Nanobody edits against a RelE/StbE family toxin

The starting design is a 112-residue nanobody that sits against the helices and one strand of a type II toxin-antitoxin mRNA interferase toxin from an Omnitrophica bacterium. All structures and outcomes are computed rather than measured, with changes in binding reflecting how a predictive model scores each variant's interface.

Target: MSYILLRAFVKKFDSYRAIEQKTIVEVIDDIKKYFETNQASHGLRIKKLFGKIYEARINIHLRIAFFRNKDVVKFFCLGNHSDIQRCLKSFRKLLK

Starting design: EVQLVESGGGLVQAGGSLRLSCVASGINASLDHMAWYRQPPGNERDWVATISDDGTKYADSVKGRFTVSRDNAKNTLYLQMNSLEPEDTATYYCWDVTNAIWGQGTLVTVSS

Modelled complex:
Amino acid sequence: MSYILLRAFVKKFDSYRAIEQKTIVEVIDDIKKYFETNQASHGLRIKKLFGKIYEARINIHLRIAFFRNKDVVKFFCLGNHSDIQRCLKSFRKLLK
Amino acid sequence: EVQLVESGGGLVQAGGSLRLSCVASGINASLDHMAWYRQPPGNERDWVATISDDGTKYADSVKGRFTVSRDNAKNTLYLQMNSLEPEDTATYYCWDVTNAIWGQGTLVTVSS
């Protein structure tokens, strides 16, 4: 399995304070473990949005959108619900 | 595949200094966006510092004592740790932010 944080994700990640960044990293590690073991940790909330696109909710203000194709997972959006919706709109447009 | 290997950990007395190294290797290895984390014994992993093209950032607990640098010719990330305190005792990890890859860690023990 390979994991890539895309540029937009990294830019958004860098804009958070250290405490939020710690939580984001922990959830990224949980997602990696889930795909590597097929076992979700307690409290990990992943849902399939459409196609190969998934969302993990960290809390009421913070979510991660990621894309899985075979052995590659790409993290492409980070933020609140509105941020995710904007990202998804842009991502679908780029895939056309 | 990117691989990260830390070294330079050891035992040091309070007030002392250590320099940690993190060597990156593999096809997509780069030092463009890297971070240092540390895990004190029995505790969670905490952020220490980040280096990117936009500069460096440090946790408040290490500002003025720790310096991150990189040598792109050697594909090596450094953490210079000065004025060490017992609370700095931890396993130190480098993290490639873009590839979400951790190193194996290097133990730093600061005695009183």

Numbering is sequential along each chain, not by an antibody scheme. In the binder's CDR3, W95 packs on target V25 and V97 on target V10 and F13, while the backbone of T98 pairs with target L5. H33 in CDR1 and K57 in CDR2 hydrogen-bond to target D14. In the framework, E44 and D46 form salt bridges with target K22, W47 rests on target A18, and W102 meets target V25 and D29. Each mutant is compared with the reference, the best design so far.

1. Problem: What follows from W95M with A100N in CDR3? Solution: The predicted effect is strongly negative. W95 covered target V25 and the A100 backbone bonded to target K32, but the mutant cannot be placed reliably. Losing the broad indole ring may matter, though the two edits cannot be separated.

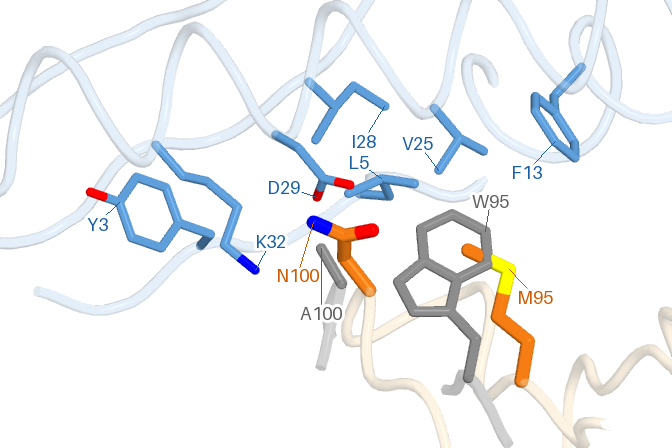
W95M and A100N near target V25 and K32, with old side chains gray, new ones orange and target residues blue. Here and below, any dashes link polar atoms that lie close in one sampled model; only those that persist from model to model count as bonds in the text.

2. Problem: How does K57L in CDR2 fare? Solution: It underperforms in silico. Lysine donated a hydrogen bond to the backbone of target D14. Leucine's side chain cannot, which may be why the binder's position becomes uncertain.

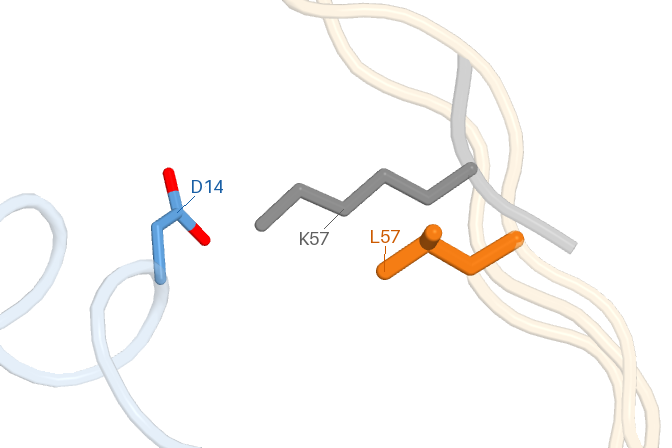
K57L beside target D14.

3. Problem: What about V97S with T98D? Solution: The pair is computed to be highly unfavorable. V97 lay against target V10 and F13, and T98 paired with target L5, but no dependable pose remains. Polar groups may suit this hydrophobic patch poorly, although either edit could be responsible.

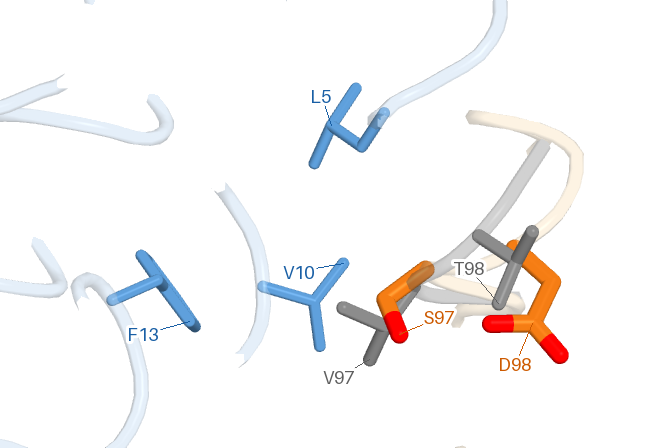
V97S and T98D laid onto the earlier pose, with target L5, V10 and F13.

4. Problem: What does T98I do? Solution: It is far superior by the score and becomes the reference. The backbone hydrogen bond to target L5 is present before and after, so the contacts leave the gain unexplained. A nonpolar side chain that favors strands may steady this pairing.

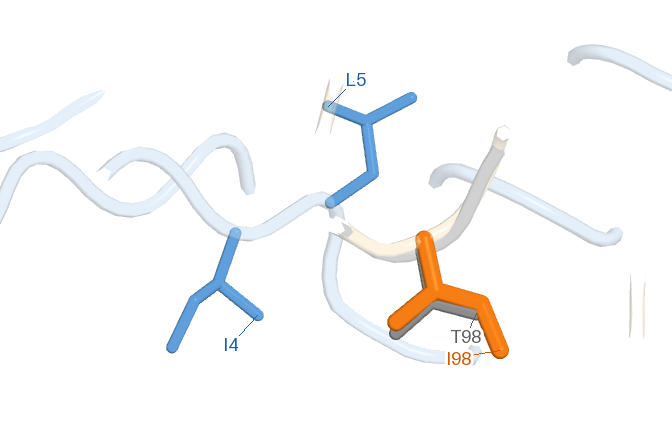
T98I with target I4 and L5.

5. Problem: Does N99V in CDR3 change anything? Solution: It is predicted to be harmless, with no real gain, and is not kept. Asparagine grazes target Y3 and I4, and valine only Y3. The amide seems dispensable.

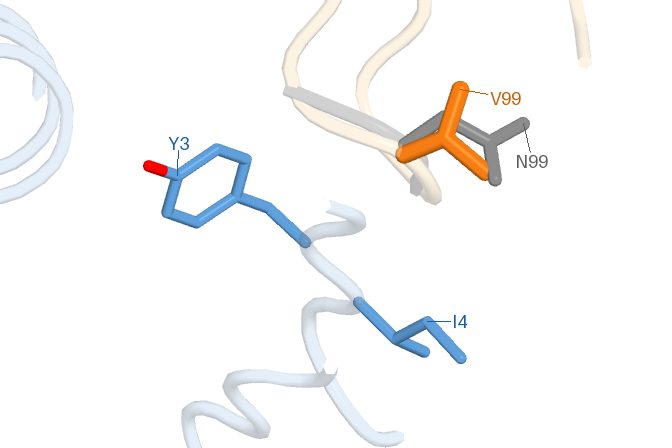
N99V with target Y3 and I4.

6. Problem: And N99D? Solution: This edit is predicted to be very harmful. Light contact with target Y3 and I4 gives way to an uncertain pose. Aspartate is nearly asparagine's shape and valine is tolerated, so negative charge is the likely cause.

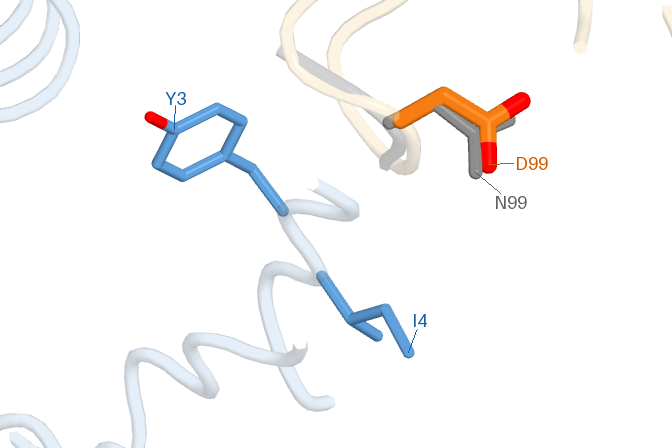
N99D with target Y3 and I4.

7. Problem: What comes of V97F? Solution: The mutant badly underperforms in silico. Valine fitted against target V10 and F13, whereas with phenylalanine the model finds no reliable arrangement. Both are hydrophobic, so the ring may simply be too large.

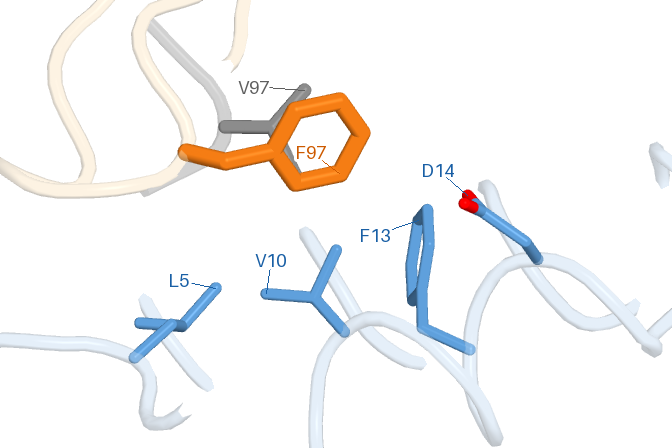
V97F among target L5, V10, F13 and D14.

8. Problem: How do H33I in CDR1 and I101V in CDR3 perform together? Solution: They are far inferior by the score. H33 packed on target V10 and bonded to D14, while I101 only brushed target K32. The pose is now doubtful. Isoleucine cannot supply histidine's hydrogen bond, a plausible cause that this pair does not isolate.

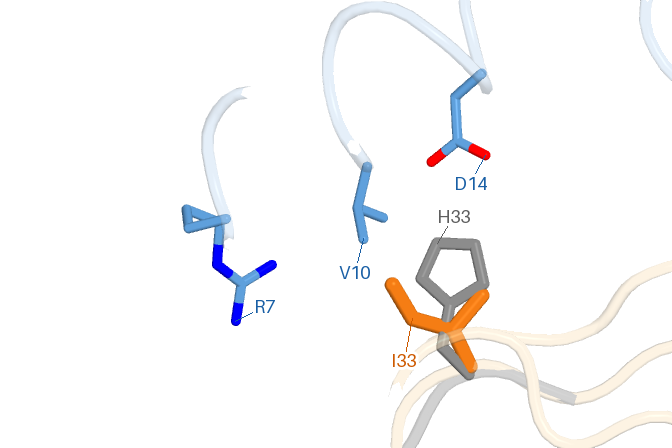
H33I laid onto the earlier pose, with target R7, V10 and D14.

9. Problem: What is the effect of W95E? Solution: The predicted effect is sharply negative. In the reference, W95 spans target F13 and V25, and with glutamate no trustworthy pose emerges. A carboxylate would be costly to bury there. Together with mutant 1, this suggests a need for broad nonpolar cover.

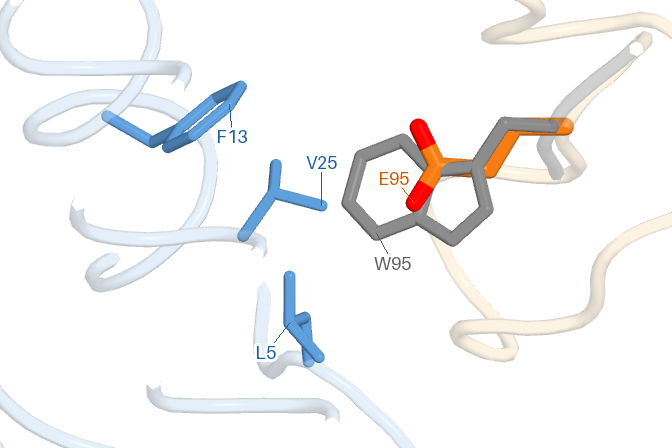
W95E laid onto the earlier pose, with target L5, F13 and V25.

10. Problem: What does H33S do alone? Solution: It is computed to be very unfavorable, and the pose is unresolved. Serine is probably too short to match histidine's packing on target V10 and hydrogen bond to D14. Here the loss can be traced to position 33.

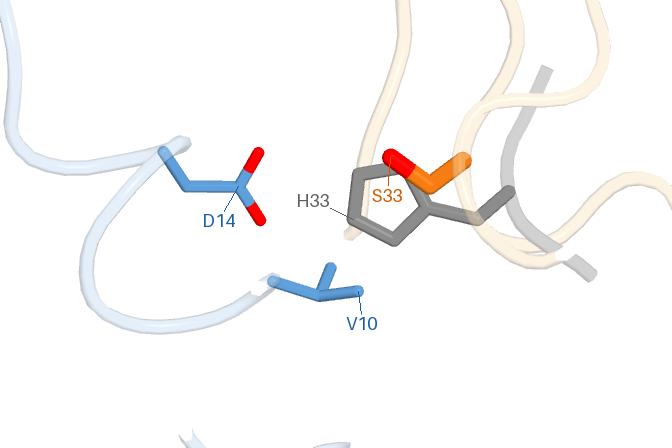
H33S with target V10 and D14.

11. Problem: How does N28D in CDR1 compare? Solution: It is inferior by the score. Neither residue keeps a steady contact with the target, so the interface offers no explanation. An indirect effect on the loop is possible.

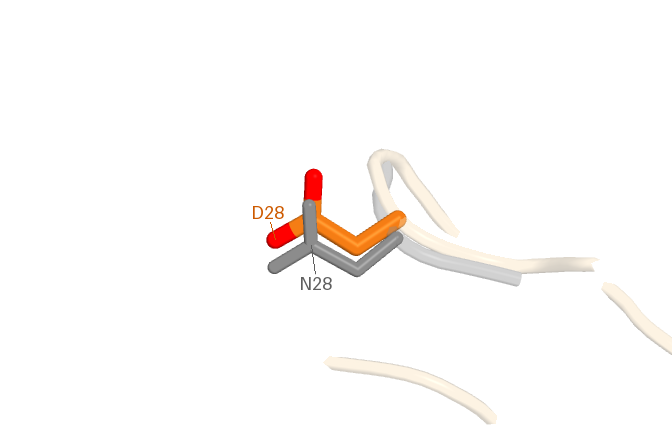
N28D, with no target residue close enough to be drawn.

12. Problem: What happens with H33N and I98V? Solution: The combination is predicted to be severely harmful. H33 engaged target V10 and D14, and I98 paired with target L5, but the mutant has no convincing placement. Asparagine can hydrogen-bond yet lacks a ring for packing. That fits the other edits at 33, though I98V may contribute.

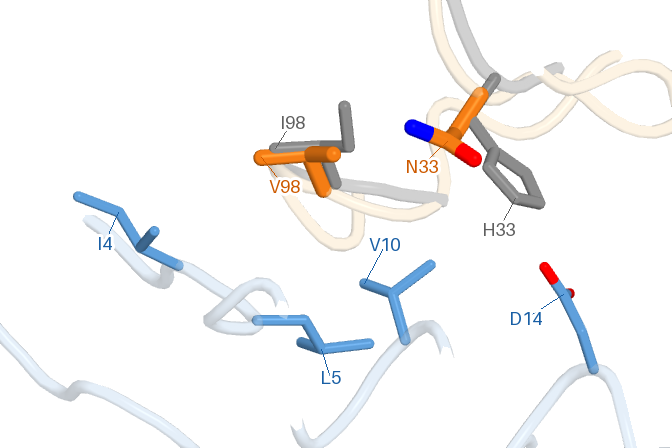
H33N and I98V with target I4, L5, V10 and D14.

13. Problem: What does I101Y in CDR3 bring? Solution: Its predicted effect is negative. Isoleucine and tyrosine both just skim target K32, so the extra bulk adds no interaction. The contacts do not account for the drop.

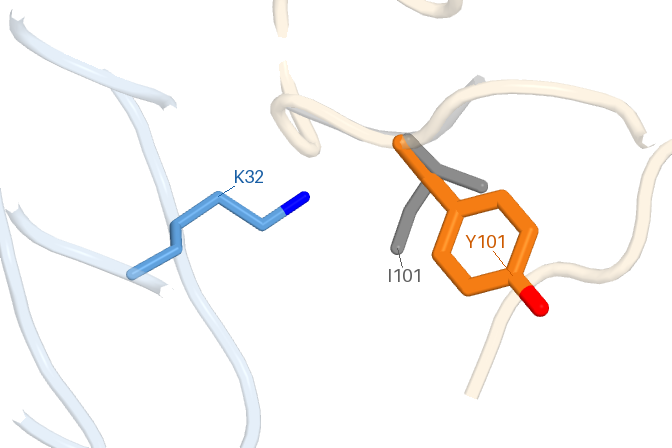
I101Y beside target K32.

14. Problem: How does N99R fare? Solution: It outperforms the reference in silico and is carried forward with I98. Asparagine grazed target Y3 and I4, while arginine only grazes Y3, so no new contact explains the gain. The order of arginine, then neutral residues, then aspartate suggests a charge preference.

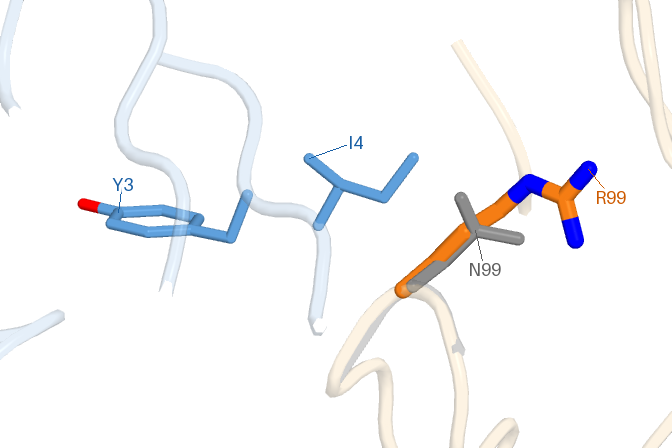
N99R with target Y3 and I4.

15. Problem: What results from I98Y with A100Y? Solution: The pair is predicted to be helpful and becomes the reference. Y98 keeps the backbone bond to target L5, and adds packing on V10 and a hydrogen bond to R7. A100 offered only a backbone bond to target K32. Y100 instead packs on target L5, I28, D29 and K32, and hydrogen-bonds to D29 and the V25 backbone. Meanwhile, binder V97 rests on target V10 but leaves F13, and binder W102 loses its packing on V25 and its bond to D29. Rings with polar tips seem to suit this mixed surface, but neither edit can take sole credit.

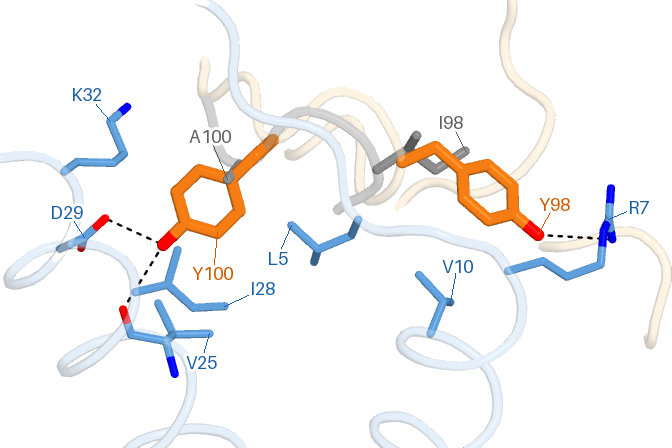
I98Y and A100Y with target L5, R7, V10, V25, I28, D29 and K32.

16. Problem: What does Y100I do? Solution: It is computed to be strongly unfavorable and is not kept. Isoleucine still packs on target L5 and I28 and reaches F75, but it gives up packing on D29 and K32 and both hydrogen bonds. Hydrophobic contact alone appears insufficient here.

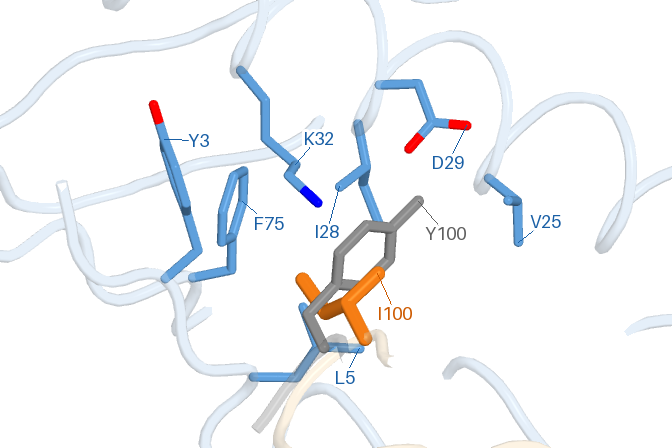
Y100I with target L5, V25, I28, D29, K32 and F75.

The best design overall is mutant 15, which differs from the start by T98Y, N99R and A100Y. It is far superior to the start by the score, and its interface is predicted with confidence.

Final design: EVQLVESGGGLVQAGGSLRLSCVASGINASLDHMAWYRQPPGNERDWVATISDDGTKYADSVKGRFTVSRDNAKNTLYLQMNSLEPEDTATYYCWDVYRYIWGQGTLVTVSS

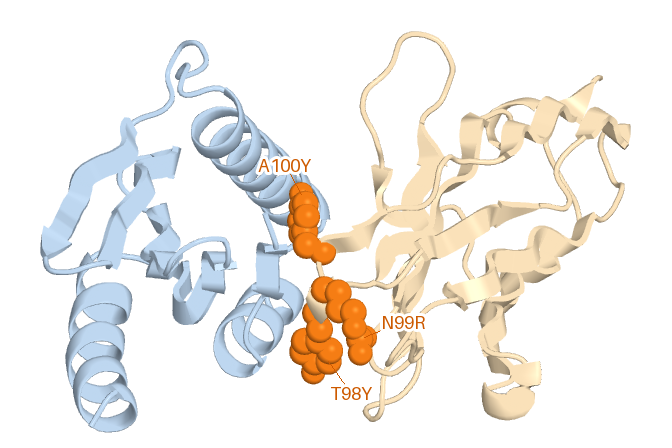
The whole final complex, with the target pale blue, the binder pale orange and side chains that differ from the start as orange spheres.

Against this target, the predictions favor a CDR3 that pairs with the strand at L5 and covers the neighboring hydrophobic helix faces. They favor tryptophan at binder position 95 over target F13 and V25, a compact valine at 97, and isoleucine or tyrosine at 98. At 100, tyrosine combines packing with hydrogen bonds around target V25 and D29. Histidine at 33 does similar double duty on target V10 and D14. Arginine is preferred at 99 and lysine at 57, while binder D46 retains its salt bridge to target K22. The predictions argue against acidic residues at 28, 95 and 99, the aromatic replacements tried at 97 and 101, and giving up the ring at 33, 95 or 100.